# Designing a minibinder for a Crocosphaera ferredoxin domain

The target is a (2Fe-2S) ferredoxin domain-containing protein from Crocosphaera.

Target sequence: MIHRSPRFSDRSILVCQGICCQKDGADKLLTAFKSQIASDTKIIPAGCLGKCDKSPVVLTLPRKIIYKRVSLEDVSRIFDTLPNPLR

Starting binder: PPPSRFTEAHRKIFVKFYKSQSPEIKKEAKEAKKTLSREELADMLYILLARSNDPNAQALLRFLNRLEDDEEASDKAESEMVKLLIKLADQQ

Predicted complex (target, then binder):
């Protein structure tokens, strides 16, 4: 359990691990996101995100964005598009 | 007439989810609503749903994601859920 206040300052990247996404390499994609050094960003392996026909799907927060047909080349770009945390 | 996209079933699921949250999370939501804009409260809603292992939260997140191609329906459902979040935070 996190001891710090659960505020909006932390960014989240949900990587779909549903069956459709796994067929399209979601496990490698999750690993690539986790390999980034960003302690202020939580990488969450998620179940079905409701967009199986557009796999692999990644969802970022805050300012909800759904990225579709995500490739390993997109990982760095998606990190760079995350908003700065509120502090 | 076709049912509303945000239904009483969704409302009941969110109420159950919110009430199951820890006192720390509930206190943070109560404080946040005092200072956050409507857009930032929507962000808080999504963060609460996304970081939970609760199946109800996961179902609500999928519901909202499936609406994303219909921006009017998505905005309406999101607004209703934010209003519910504010109401529940006020009751504690």
């Amino acid at each position: 359990m996190i001891h710090r206040s659960p505020r909006f300052s932390d960014r989240s990247i949900l990587v779909c691990q549903g069956i459709c996404c796994q067929k399209d390499g979601a496990d490698k994609l999750l690993t690539a996101f986790k390999s980034q050094i960003a302690s202020d960003t939580k990488i969450i392996p998620a179940g079905c995100l409701g967009k199986c026909d557009k796999s692999p799907v990644v969802l970022t927060l805050p300012r909800k964005i759904i990225y579709k047909r995500v490739s390993l080349e997109d990982v760095s770009r998606i990190f760079d598009t995350l908003p700065n945390p509120l502090r | 007439p076709p049912p509303s996209r945000f239904t009483e079933a969704h409302r009941k699921i969110f109420v159950k989810f919110y009430k199951s949250q820890s006192p720390e999370i509930k206190k943070e939501a109560k404080e946040a609503k005092k200072t956050l804009s409507r857009e930032e409260l929507a962000d808080m809603l999504y963060i609460l749903l996304a970081r939970s292992n609760d199946p109800n939260a996961q179902a609500l997140l999928r519901f909202l994601n499936r609406l994303e191609d219909d921006e009017e329906a998505s905005d309406k459902a999101e607004s209703e859920m934010v209003k519910l979040l504010i109401k529940l935070a006020d009751q504690q």

All structures and outcomes here are computed predictions, and none is a laboratory measurement.

## Step 1: A9E and L61F

Binder A9, in helix 1, has no steady target contact, while L61, in helix 4, grazes target L14 and L49. What do a glutamate and a phenylalanine do here?

Result: Predicted binding is reduced, and the starting design remains the parent sequence. F61 rests against target L14, A46 and L49, and E9 contacts nothing. The binder shifts, losing hydrogen bonds from its D43 and R51. Neither mutation can be blamed separately.

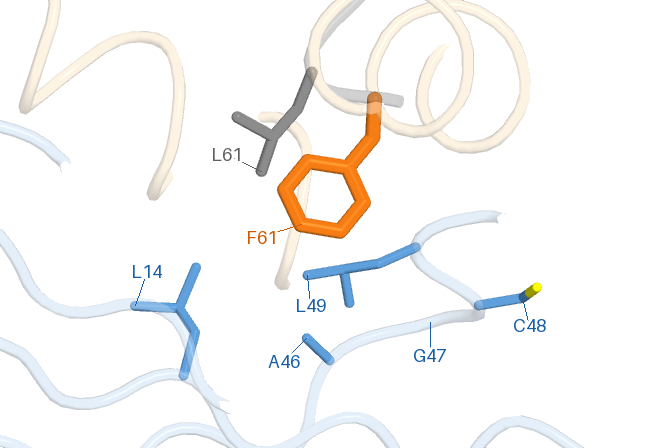
L61F near target L14, A46 and L49, with the old side chain gray, the new one orange and target residues blue. The close-ups each come from a single predicted structure, whose polar contacts are dashed; only those that persist from model to model count as bonds in the text.

## Step 2: I47E and A73E

Binder I47, in helix 3, lies against target F8 and L61. A73, in helix 5, makes no lasting contact. How do two glutamates fare?

Result: The pair is predicted to be damaging and is dropped. The pose moves, and E47 forms a salt bridge with target K42 and touches I44, while E73 stays clear. The bridge probably cannot repay the loss of a hydrophobic side chain among nonpolar neighbors.

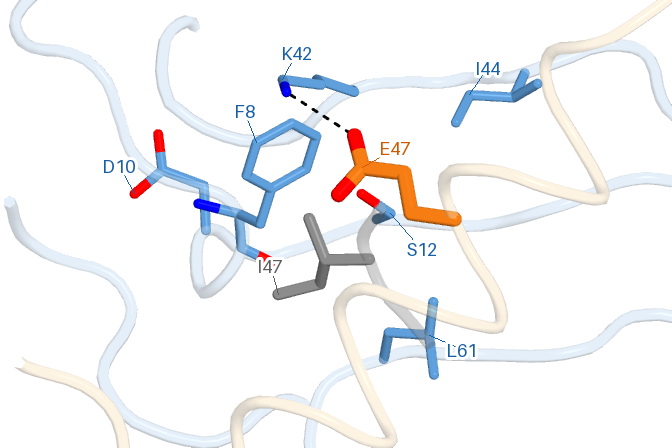
I47E with target F8, K42, I44 and L61.

## Step 3: L61K and E68N

Binder L61 brushes target L14 and L49. E68, in the loop after helix 4, touches target I66 and forms salt bridges with K51 and K68. What follows from adding a lysine and neutralizing this acid?

Result: Predicted binding is greatly reduced, so the parent sequence stands. The model cannot place this binder reliably, leaving no new contacts to read. A charge beside leucines and the removal of salt bridges are both plausible causes.

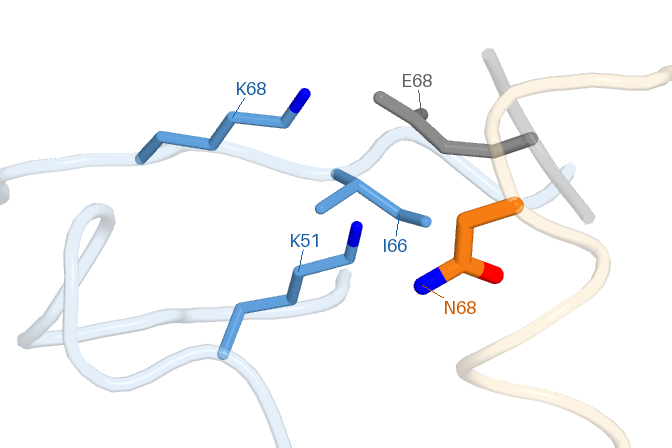
E68N with target K51, I66 and K68.

## Step 4: D43L

In helix 3, binder D43 touches target P62 and hydrogen-bonds to the backbone of R63. Can leucine take its place?

Result: This mutation is predicted to be severely damaging and is discarded. No dependable binding arrangement emerges. Leucine is similar in shape but nonpolar, which suggests that this site prefers a polar or acidic group near target R63 and K64.

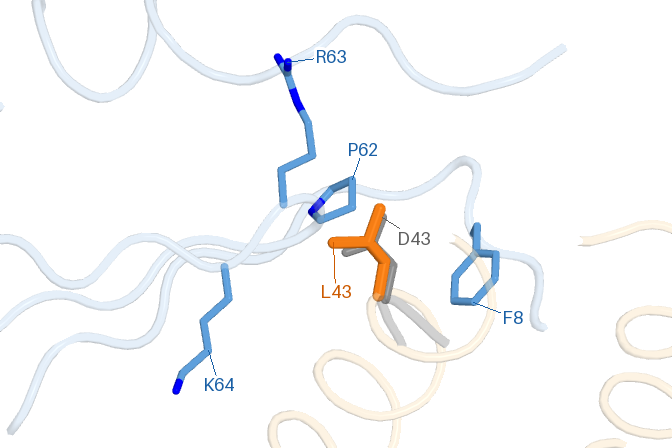
D43L laid onto the earlier design's pose, near target P62, R63 and K64.

## Step 5: L61F and A89V

Binder L61 only skims target L14 and L49, and A89, in helix 5, has no steady contact. What happens when both grow?

Result: The parent sequence is kept, as predicted binding is reduced. F61 covers target A46 through L49, V89 touches nothing, and binder A50 gains a backbone hydrogen bond with target G47. However, the shifted pose loses the hydrogen bonds of binder D43 and R51, so the extra packing may come at a price.

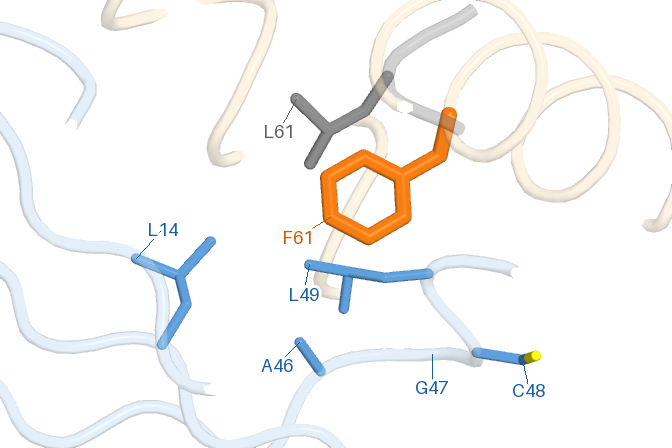
L61F beside target L14 and A46 through L49.

## Step 6: I25L and L45Q

Neither binder I25, in helix 2, nor L45, in helix 3, steadily touches the target. Does changing them matter?

Result: Together they are predicted to be damaging, and neither is kept. L25 grazes target R7, Q45 makes no contact, and binder R51 now sits near the like charge of target K42. That repulsion, or disturbed packing within the binder, could be responsible.

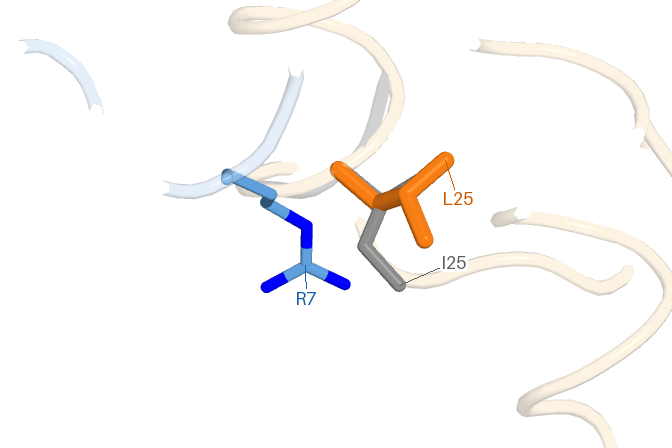
I25L near target R7, with the old binder laid onto the new pose.

## Step 7: N65S and E68Y

Binder N65, in helix 4, hydrogen-bonds to target K64 and the L49 backbone, and touches I66. Binder E68 pairs with target K51 and K68. How do serine and tyrosine compare?

Result: Predicted binding is reduced, and the pair is set aside. In a shifted pose, S65 keeps the bond to target L49 but loses K64, while Y68 leans on target V57 and I66. Aromatic packing seems a poor exchange for the salt bridges, though the serine may contribute.

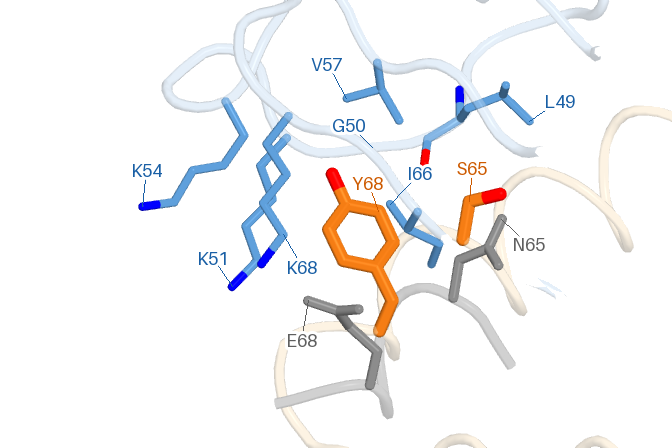
E68Y and N65S with target L49, K51, V57, I66 and K68.

## Step 8: R51L and L61M

Binder R51, in helix 3, hydrogen-bonds to target S12 and touches K42, while L61 lightly contacts target L14 and L49. What do leucine and methionine bring?

Result: The combination is predicted to be damaging, so the parent sequence stays. L51 meets target I44 and M61 meets L49. As the binder moves, its I47 leaves target F8 and its R62 leaves L49. The new contacts apparently fail to offset these losses.

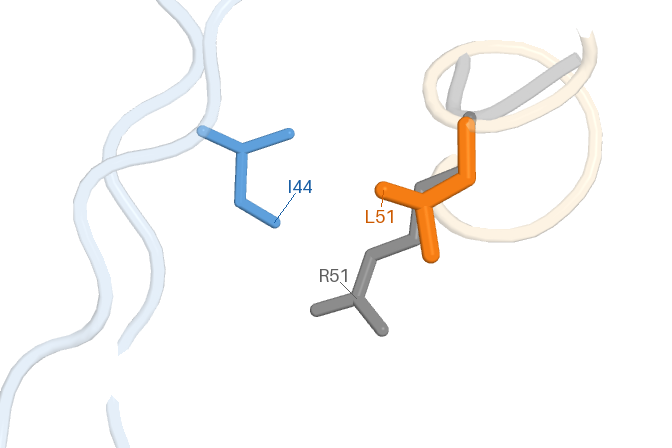
R51L beside target I44, with the old binder laid onto the new pose.

## Step 9: E40L and N65F

Binder E40, in helix 3, has no steady contact. N65 hydrogen-bonds to target L49 and K64. Do hydrophobic residues suit these positions?

Result: Predicted binding is reduced, and both mutations are dropped. L40 reaches target L86, and F65 nestles against target L49, L59 and I66. Phenylalanine cannot make asparagine's side-chain hydrogen bonds, which may outweigh the added packing, although E40L is not tested separately.

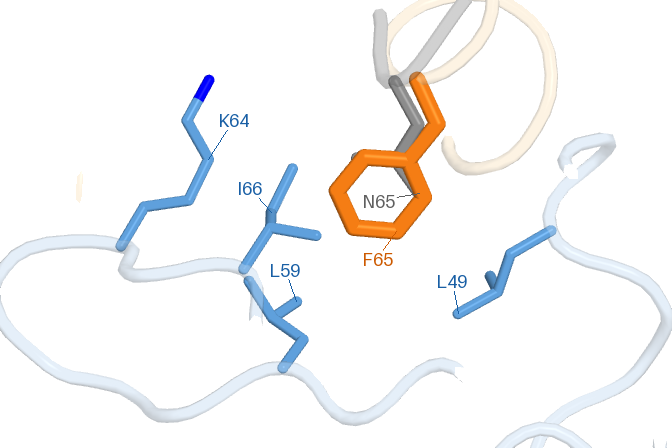
N65F among target L49, L59, K64 and I66.

## Step 10: S74R

Binder S74, in helix 5, makes no steady contact with the target. What does a long, positive side chain do here?

Result: On its own, S74R is predicted to be damaging and is not adopted. R74 approaches target K64, also positive, and the pose shifts, breaking the hydrogen bonds of binder D43 and R51. In this setting, nothing seems to compensate enough for the rearrangement.

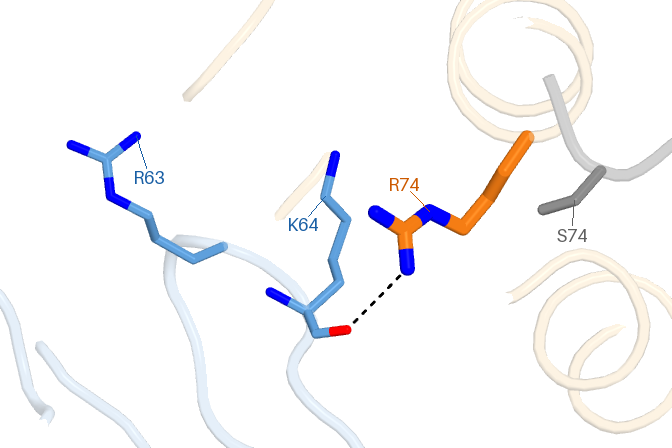
S74R near target R63 and K64.

## Step 11: E24M and E68R

Binder E24, in helix 2, lacks a steady contact, whereas E68 forms salt bridges with target K51 and K68. What if one acid becomes neutral and the other positive?

Result: Predicted binding is sharply reduced, leaving the parent sequence in place. M24 touches nothing, R68 retains only target I66, and the binder shifts. Reversing the charge that faces the lysines is the likelier cause.

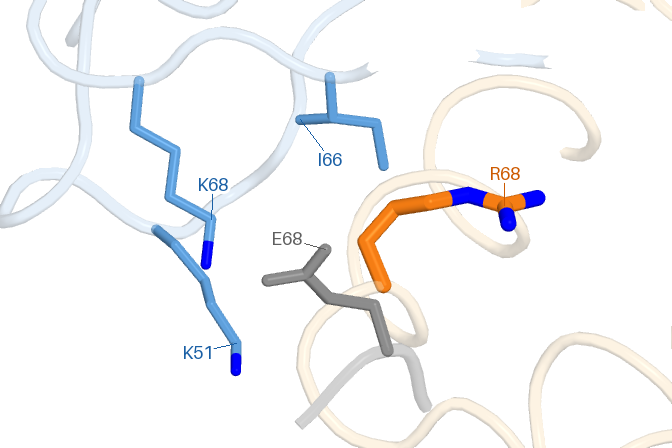
E68R with target K51, I66 and K68.

## Step 12: R51Q

Binder R51 hydrogen-bonds to target S12 and lies along K42. Can a shorter, neutral, polar residue serve?

Result: Glutamine is predicted to be damaging and is not kept. Like leucine in step 8, it settles against target I44. The pose shifts, and binder R62 and N65 lose contacts in helix 4. Arginine's length or charge may help seat the whole binder.

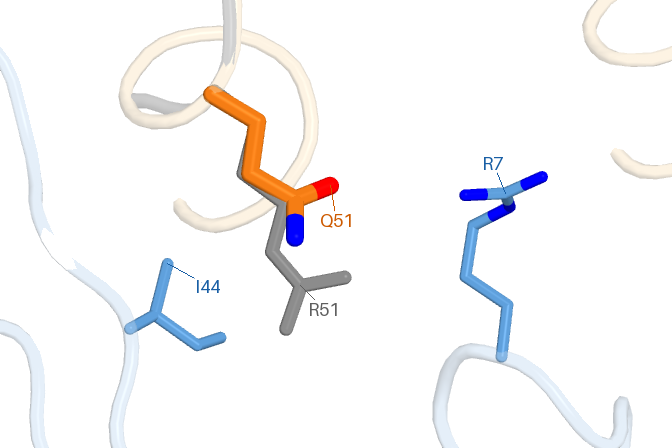
R51Q with target R7 and I44, the old binder laid onto the new pose.

## Step 13: I25V

Binder I25 has no steady target contact. What is the effect of trimming it by one carbon?

Result: Predicted binding is reduced, so isoleucine stays. V25 also makes no contact, yet the pose moves. The contacts do not explain this; an effect on the binder's own packing is possible.

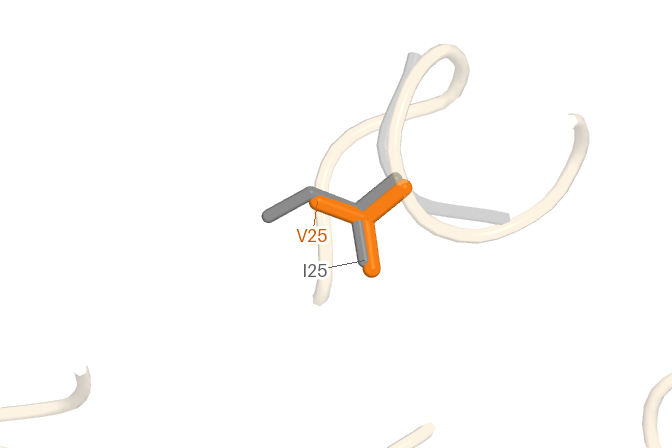
I25V with the old binder laid onto the new pose and no target residue close enough to draw.

## Step 14: E28D and E68A

Binder E28, in helix 2, hydrogen-bonds to target S5, touches P6 and forms a salt bridge with R7. Binder E68 pairs with target K51 and K68. How do shorter side chains fare?

Result: The pair is predicted to be highly damaging and is discarded. D28 merely touches target S5, and A68 hardly reaches I66. Both positions lose their salt bridges, suggesting that reach matters as well as charge, though their shares cannot be separated.

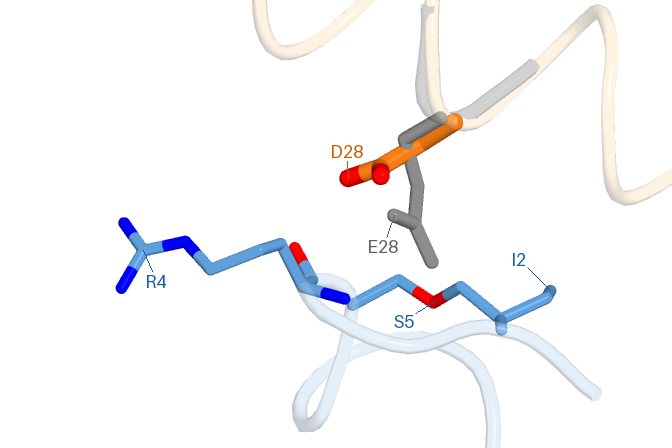
E28D near target I2, R4 and S5, with the old binder laid onto the new pose.

## Step 15: L61F and R62Y

In helix 4, binder L61 grazes target L14 and L49, and R62 lies against target C48 and L49. What do neighboring aromatic rings do?

Result: Predicted binding is strongly reduced, and the parent sequence holds. F61 contacts target L14 and L49, but Y62 only brushes C48, and binder N65 loses its hydrogen bonds. A rigid ring may follow this target loop less well than flexible arginine.

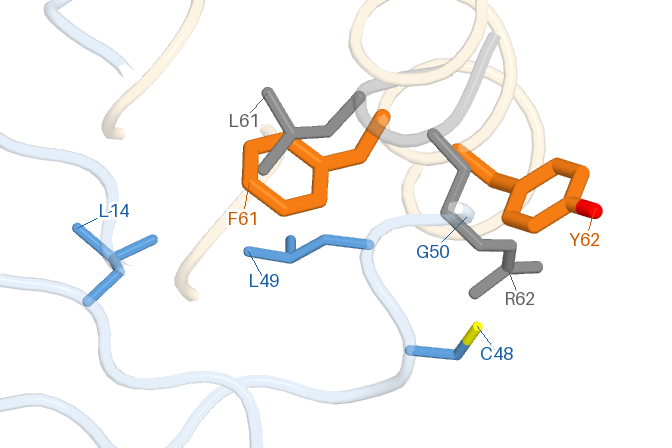
R62Y and L61F with target L14, C48, L49 and G50.

## Step 16: L61F and S74R

Binder L61 is in light contact with target L14 and L49, and S74 has no steady partner. How do these two mutations behave together?

Result: Predicted binding is improved, and this becomes the parent sequence. F61 sits among target L14, A46, G47, C48, L49 and L59, while R74 lies against target K64 despite their like charges. In the shifted pose, binder D43, Y46 and I47 gain contacts with target L61, L59 and I44, respectively, although the hydrogen bonds of D43 and R51 are lost.

S74R alone is unfavorable, as is L61F with its other partners, so the gain appears to depend on the combination. R74 may favor a pose in which the ring fits more fully.

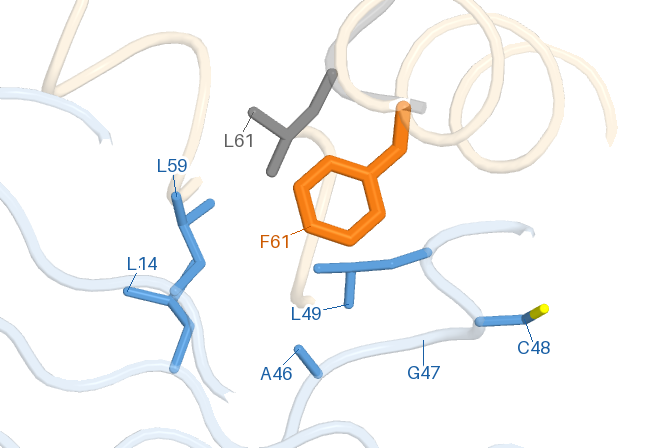
L61F among target L14, A46 through L49, and L59.

## Step 17: A42V

In the parent sequence, now carrying F61 and R74, binder A42 in helix 3 has no steady target contact. What does valine do here?

Result: A42V is predicted to be advantageous and is carried forward. V42 just reaches target K64, and binder R62 gains contact with target L49. So light a touch explains little, but the added bulk may help settle the helices.

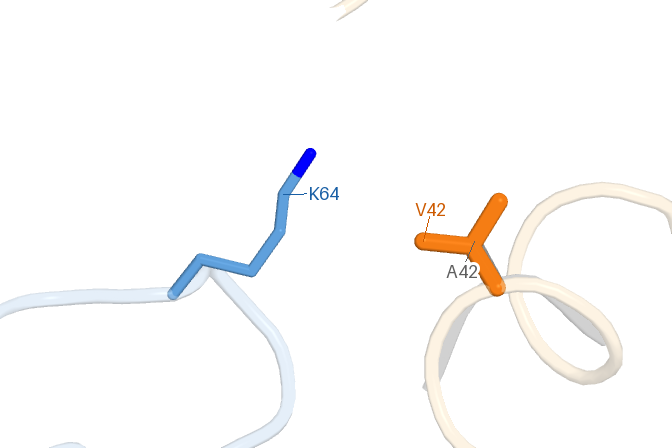
A42V beside target K64.

## What this target wants

The best design carries A42V, L61F and S74R. Its predicted binding is greatly improved over the start, and its interface is modelled with confidence.

Final binder: PPPSRFTEAHRKIFVKFYKSQSPEIKKEAKEAKKTLSREELVDMLYILLARSNDPNAQALFRFLNRLEDDEEARDKAESEMVKLLIKLADQQ

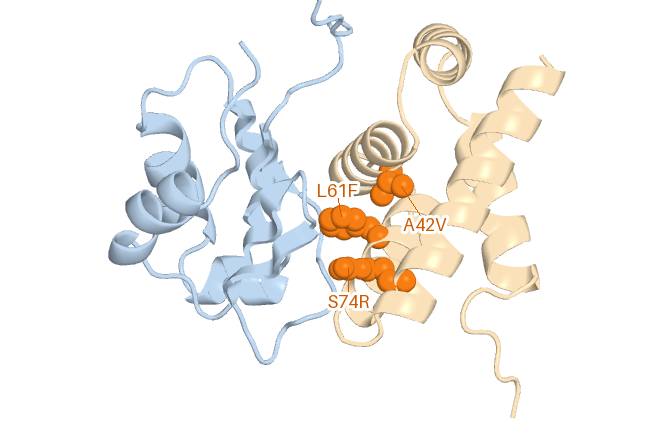
The final complex, with the target pale blue, the binder pale orange and side chains that differ from the start as orange spheres.

The predictions favor a hydrophobic center built from binder helices 3 and 4. Binder F61 covers target L14, A46 through L49, and L59, but pays off only alongside R74. Binder Y46 and I47 meet the target's strands at I44, L59 and L61, while small A50 makes a backbone hydrogen bond with target G47. Binder R62, N65 and R66 follow the target loop from C48 to K51, where flexible or polar side chains seem preferable to rings.

Around this center, the predictions favor glutamates that reach positive residues: binder E28 pairs with target R7, E68 with K51 and K68, and E78 with K64. Binder V42 and R74 also border target K64. Binder D43 and R51 seem worth keeping, although their original hydrogen bonds are absent from the final pose.

The predictions argue against charges at binder positions 47 and 61, leucine at 43, and replacing E68, though only D43L among these is tested alone. Positions without target contact, such as binder I25, also call for care, since even a small change there can move the modelled pose.